# Mutating a nanobody against a Methanoculleus nucleotidyltransferase domain-containing protein

Target sequence: MDLLAAGVPLPEWARGIGIYGSYAEGANTAGSDLDLRVLVDEYTPDLEVHAARVGRRAGAVVGTEANLLILTPERLSDLKETDQPFYISLVRSSLTLGGAPIDNA

Starting nanobody: QVQLQESGGGLVQPGGSLRLSCIASGRTSDIDAMGWFRQVPGKERTFVSGIWWDDDDMYYVNSVKGRFTISRDRAKNTVYLQMNSLKPEDTAVYYCAAYEESIKTMYWGQGTQVTVSS

Backbone model:
Amino acid sequence: MDLLAAGVPLPEWARGIGIYGSYAEGANTAGSDLDLRVLVDEYTPDLEVHAARVGRRAGAVVGTEANLLILTPERLSDLKETDQPFYISLVRSSLTLGGAPIDNA
Amino acid sequence: QVQLQESGGGLVQPGGSLRLSCIASGRTSDIDAMGWFRQVPGKERTFVSGIWWDDDDMYYVNSVKGRFTISRDRAKNTVYLQMNSLKPEDTAVYYCAAYEESIKTMYWGQGTQVTVSS
Repeated sequence: MDLLAAGVPLPEWARGIGIYGSYAEGANTAGSDLDLRVLVDEYTPDLEVHAARVGRRAGAVVGTEANLLILTPERLSDLKETDQPFYISLVRSSLTLGGAPIDNA
Repeated sequence: QVQLQESGGGLVQPGGSLRLSCIASGRTSDIDAMGWFRQVPGKERTFVSGIWWDDDDMYYVNSVKGRFTISRDRAKNTVYLQMNSLKPEDTAVYYCAAYEESIKTMYWGQGTQVTVSS
């Protein structure tokens, strides 16, 4: 965790960055992807370009493929109503690497 | 400024291949990255693949890894997306994009339709 956090600093465009899924739960295997989440105030398409680079750098730190999920307060609220199991996973089984946690969004 | 022109879209059967092209013109010396997004009607435009100019770092969304390959032609300011093993869920309008980091600006093409159906 500390090495990953040092290798993936909080981007200036983000309020928080963390991991979820198997890496956050300690259930990862050699074939597991690294699941990252980034909390931002507002979605803009250029964030996808920056998020992709963050994901690749993080994946290089742990030696695996990485996926990055961009979250806004609006998207979190929508997930809470439309996919509650995933929302609970993000809140309960998520580890913050830097900045704001999901439950303080 | 920067203008982008896509080509290569069309109708193809599942398992088929297409190659998209995007030529950049205008003031292209300030471009830091180019890539592809796609949009299905009624949904948001989503990232597909990109390539950064400074280190040729290539990135793909997970659903296309191993099937799509981004590349560039150094002489022509052109990026390509080779799309193999196409699936019906790849059906979308594909947009070329260019990114200028110094002014935080995305430039967009007009889009090219890709349809994968039997």

The target site lay mainly along a helical stretch, with P45 and the acidic D46 and E48 at one end, V49, H50 and A52 in the middle, and the basic R53, R56 and R57 at the other. Loop residue E65 and strand residues A66 and N67 completed it.

All structures and effects on binding described here came from computation, not experiment. Numbering is sequential along each chain, rather than by an antibody scheme. Each variant was made from the best nanobody so far, called the parent.

## Variant 1

Mutating D to Y at position 54, D to N at 57, Y to L at 99 and M to I at 106 reduced predicted binding. Neither this variant nor the starting design could be placed reliably on the target, so contacts offered no explanation.

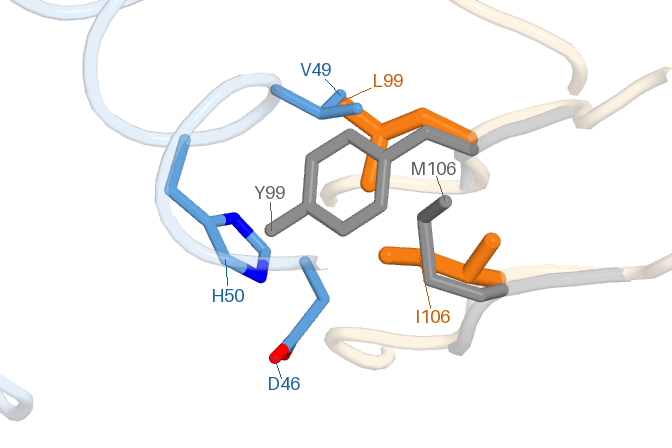
Y to L at 99 and M to I at 106 near target D46, V49 and H50, with the parent overlaid on the new pose (old side chains gray, new orange, target blue). These views use one predicted model apiece and draw its polar contacts as dashes; the text counts only contacts that most of the models share.

## Variant 2

With D to S at position 54, D to E at 57, Y to R at 59 and E to G at 101, computed binding went down. The placement remained uncertain, and the starting design stayed the parent.

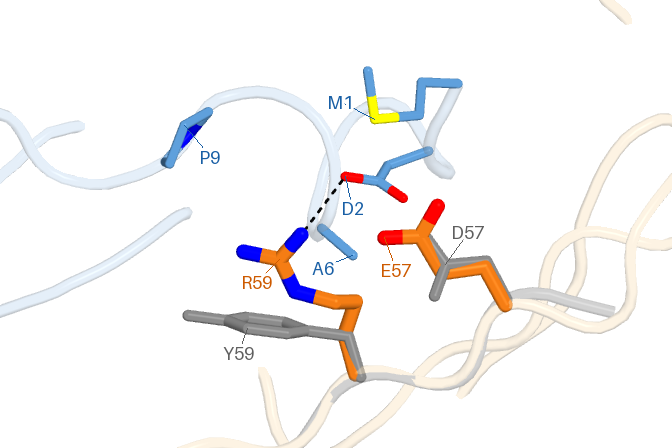
Y to R at 59 and D to E at 57 near target M1, D2, A6 and P9, with the parent overlaid on the new pose.

## Variant 3

Y to V at position 59, in CDR2, was predicted to be advantageous and was kept. The nanobody now had a credible placement, with its V59 against target A52 and R56. A compact side chain may have fitted this helix face more easily than a bulky ring.

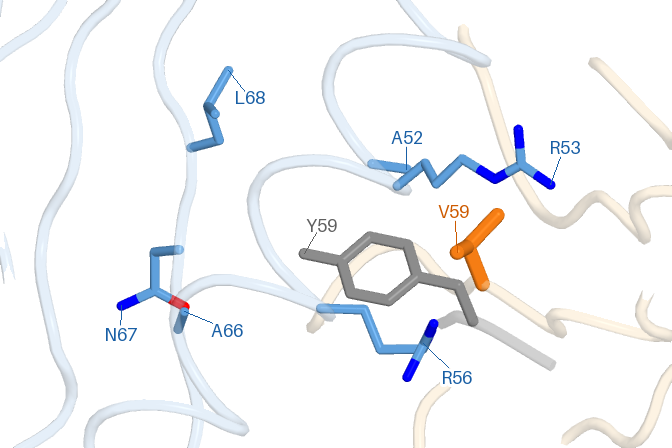
Y to V at 59 near target A52, R53 and R56.

## Variant 4

Combining A to V at position 33, W to F at 52, D to E at 57 and Y to R at 99 improved predicted binding, giving a new parent.

In CDR1, V33 rested against target V49, which alanine had only grazed, and framework F37 and F47 joined this hydrophobic cluster. Binder F52 preserved tryptophan's contacts with target V49, H50 and R53. The acid at binder position 57 switched its salt bridges from target R53 and R56 to R56 and R57, while binder D55 lost its bridge to R53. In CDR3, R99 gave up tyrosine's hydrogen bond to target H50 but paired with D46. No single mutation could take the credit.

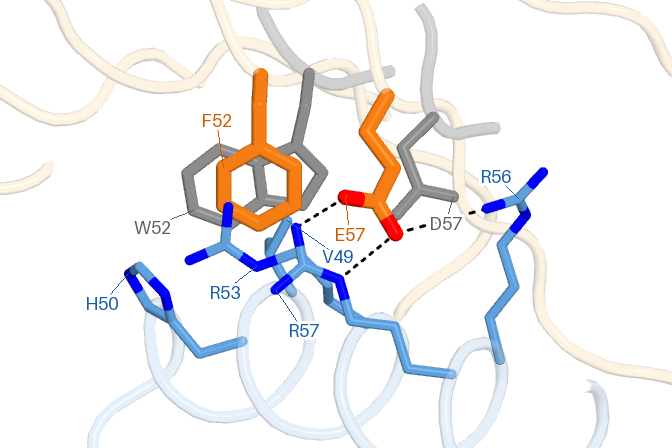
D to E at 57 and W to F at 52 near target V49, H50, R53, R56 and R57.

## Variant 5

G to P at position 50 with R to Q at 99 was predicted to be severely damaging and was dropped. No reliable complex emerged. Glutamine could not retain the salt bridge to target D46, and proline may have strained the backbone beside target V49.

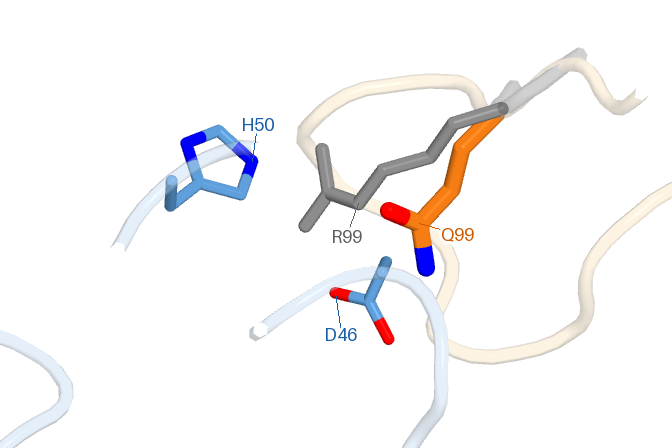
R to Q at 99 near target D46 and H50, overlaid on the parent's pose.

## Variant 6

Computed binding fell sharply with V to A at position 33, F to W at 52, E to D at 57 and S to A at 102. This discarded variant had no dependable placement. It reversed three mutations from variant 4, suggesting that they mattered as a group, although the change at 102 clouded the comparison.

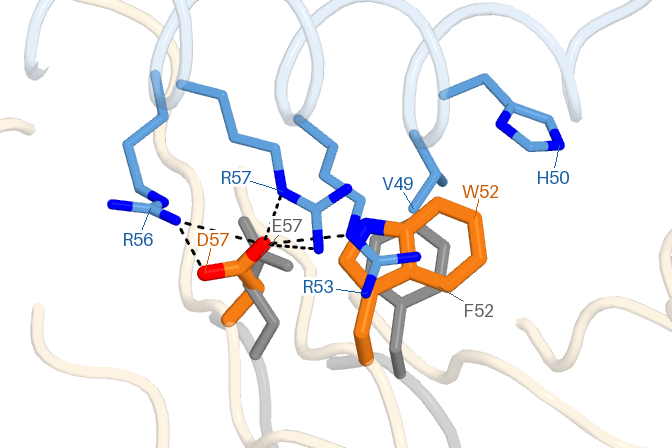
E to D at 57 and F to W at 52 near target V49, H50, R53, R56 and R57.

## Variant 7

The variant carrying V to E at position 59, R to F at 99 and T to I at 105 was superior by the score and became the parent.

Binder E59 kept valine's contacts with target A52 and R53, reached V49 and formed a salt bridge with R56. Glutamate can serve both purposes, packing with its carbon stem while its tip pairs with arginine. Binder F99 lay against target P45 and D46, trading a salt bridge for an aromatic contact with proline. Binder I105 made no lasting contact. Elsewhere, binder E57 gained a bridge to target R53, while binder E101 came near the like-charged target D46.

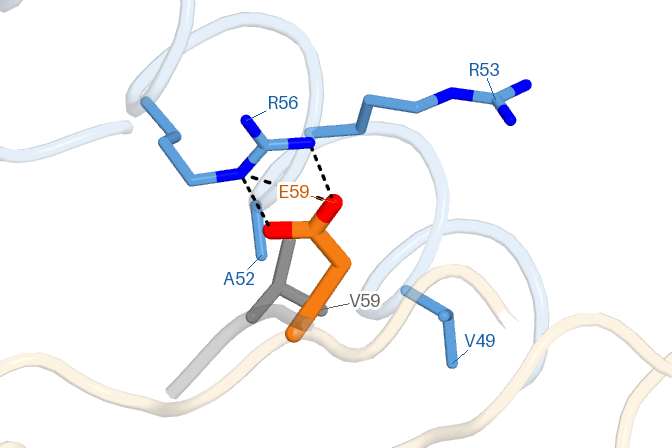
V to E at 59 near target V49, A52, R53 and R56.

## Variant 8

E to R at position 57 and F to H at 99 made the nanobody far less likely to bind, by the model, and were rejected. Its placement became uncertain. Charge repulsion was a plausible cause, since arginine replaced an acid that had paired with target R53, R56 and R57, but losing phenylalanine may also have mattered.

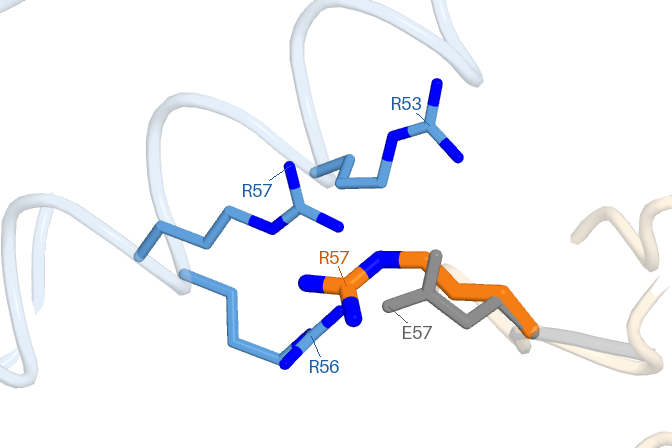
E to R at 57 near target R53, R56 and R57, overlaid on the parent's pose.

## Variant 9

After I to L at position 51, F to M at 52 and D to N at 55, predicted binding was greatly reduced, so the parent stood. There was no trustworthy complex to inspect. Binder I51 and D55 had only brushed the target, making the loss of the F52 ring from target V49, H50 and R53 the likeliest explanation.

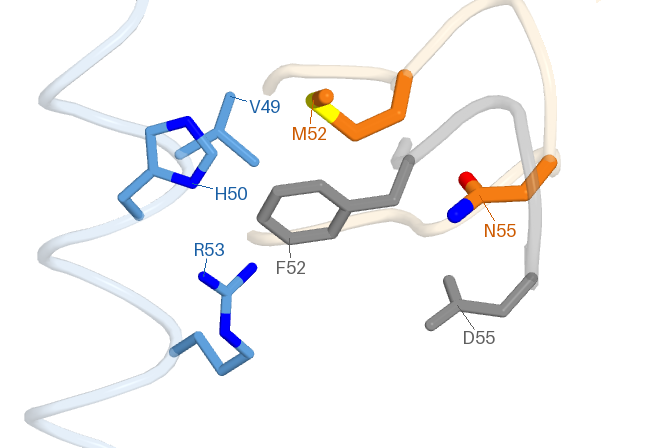
F to M at 52 and D to N at 55 near target V49, H50 and R53.

## Variant 10

V to W at position 33, D to Y at 55 and F to V at 99 gave a variant far inferior by the score, which was set aside. It could not be positioned with confidence. Tryptophan may have crowded target V49, and valine may have been too short to cover target P45.

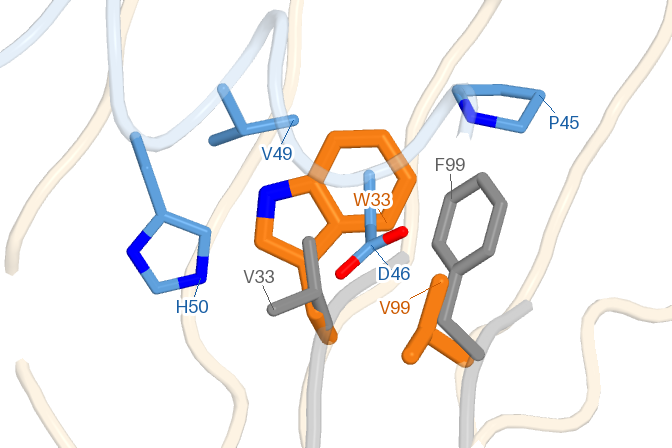
V to W at 33 and F to V at 99 near target P45, D46, V49 and H50, overlaid on the parent's pose.

## Variant 11

On its own, G to I at position 50 was predicted to be highly damaging and was not kept. Isoleucine pressed against target V49, which glycine had scarcely reached, but the nanobody shifted. Binder F47 lost target V49 and A52, and binder F52 slid from target H50 toward A52 and R56. Glycine probably left the room the helix needed to settle between these rings.

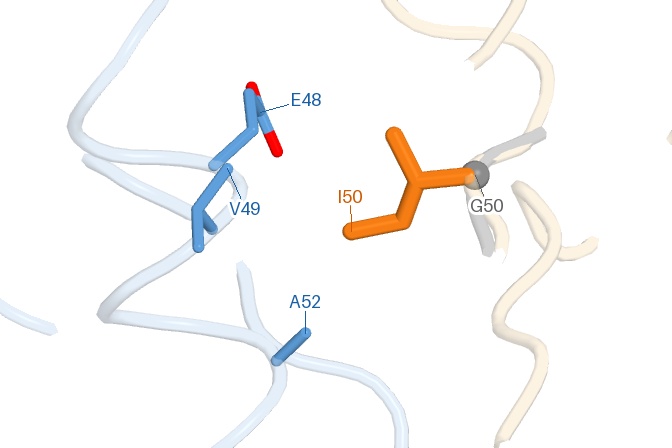
G to I at 50 near target E48, V49 and A52, with the parent overlaid on the new pose.

## Variant 12

F to W at position 52 lowered computed binding, so phenylalanine stayed. Both rings touched target V49, H50 and R53. Binder E59 gained a salt bridge to target R53, while binder N62 lost contact with target E65. These changes did not clearly explain the result, though the smaller ring may have fitted better.

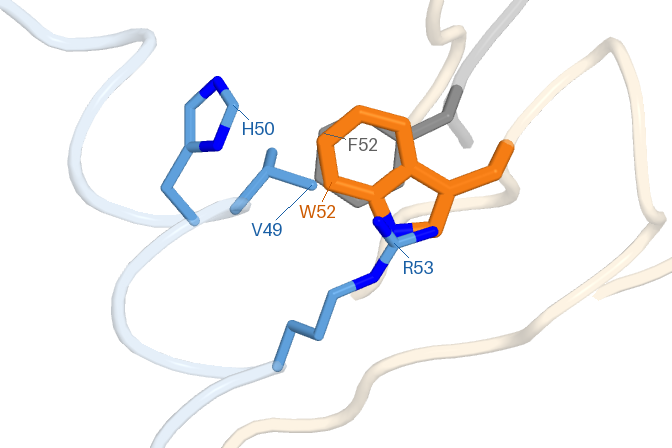
F to W at 52 near target V49, H50 and R53.

## Variant 13

Together, V to I at position 33, F to W at 52, E to N at 57 and F to H at 99 reduced predicted binding and were discarded. Binder I33 and W52 retained their predecessors' contacts. However, neutral N57 lost the salt bridges to the target arginines, and H99 touched target D46 but no longer P45. Either loss could have contributed, as could the tryptophan.

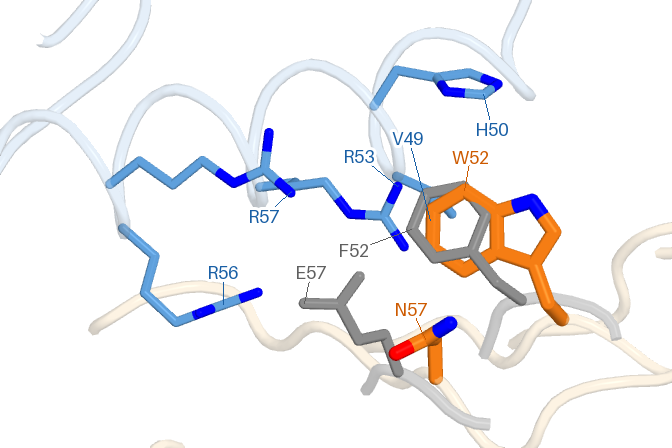
F to W at 52 and E to N at 57 near target V49, H50, R53, R56 and R57.

## Variant 14

Computed binding dropped steeply with G to S at position 50, I to L at 51, D to L at 55 and E to Y at 57, leaving the parent in place. No convincing placement was found. Removing the acid facing the target arginines and filling the space at binder position 50 were both plausible causes.

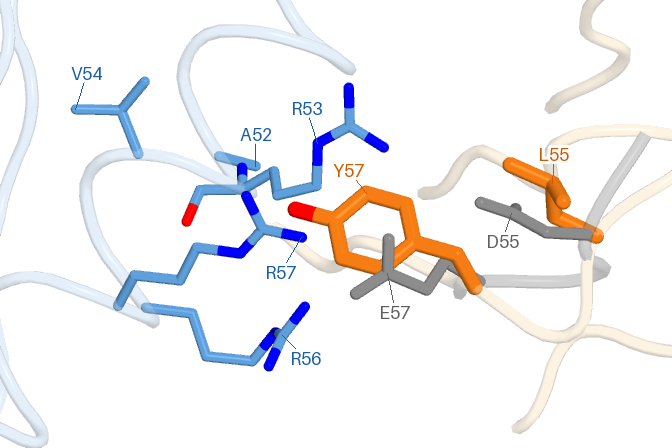
E to Y at 57 and D to L at 55 near target R53, R56 and R57, overlaid on the parent's pose.

## Variant 15

W to L at position 53 and D to Q at 55 made the nanobody more likely to bind, by the model, and both were carried forward. Neither new residue touched the target consistently; previously, binder W53 had made no stable contact and D55 had only skimmed target R53. Binder E57 gained packing against that arginine, so the benefit may have been indirect, through the shape of CDR2.

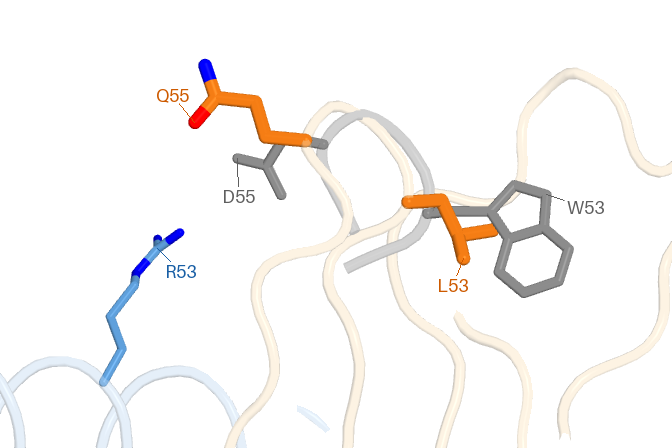
D to Q at 55 and W to L at 53, shown with target R53.

## Variant 16

E to D at position 57 was inferior by the score, and glutamate was retained. Aspartate still bridged target R53 and R57 but lost the bridge to R56 and the packing against R53. With charge unchanged, its shorter reach was the probable cause.

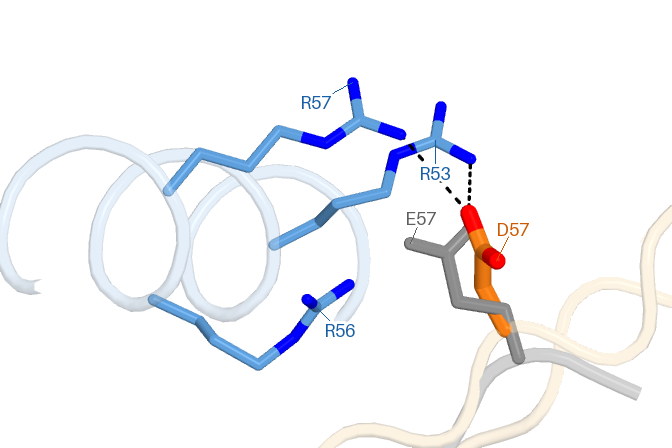
E to D at 57 near target R53, R56 and R57.

## What the target wants from a binder

Variant 15 was the best overall, with predicted binding far above the start and a confidently modelled interface. It carried V33, F52, L53, Q55, E57, E59, F99 and I105.

Final nanobody: QVQLQESGGGLVQPGGSLRLSCIASGRTSDIDVMGWFRQVPGKERTFVSGIFLDQDEMEYVNSVKGRFTISRDRAKNTVYLQMNSLKPEDTAVYYCAAFEESIKIMYWGQGTQVTVSS

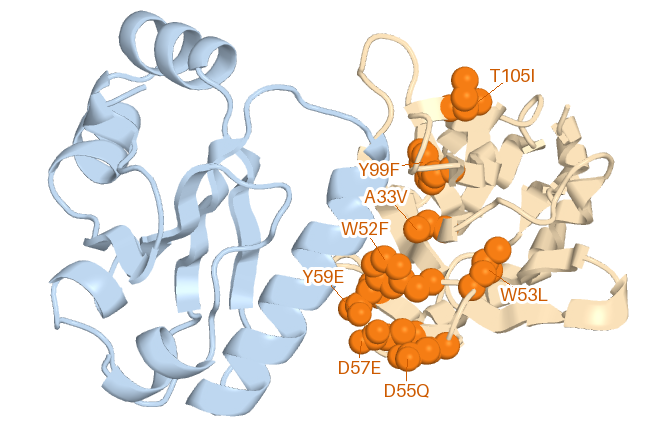
The final complex, with the target pale blue, the nanobody pale orange and mutated side chains as orange spheres.

The predictions favored a hydrophobic cradle around target V49, built from binder V33, F47 and F52, with glycine leaving space at 50. Beside it, they favored glutamates at binder positions 57 and 59 to meet the target arginines. Target P45 was covered by the nonpolar binder residues F37, F99, M106 and W108, although no variant isolated position 99. Hydrogen bonds from binder N62 to target N67 and the A66 backbone, and from binder E101 to target H50, completed the interface.

Single mutations argued against tyrosine at binder position 59, isoleucine at 50, tryptophan at 52 and a shorter acid at 57. Less directly, the predictions for combined mutations disfavored a neutral or positive residue at 57, a nonaromatic one at 52 and a large ring at 33.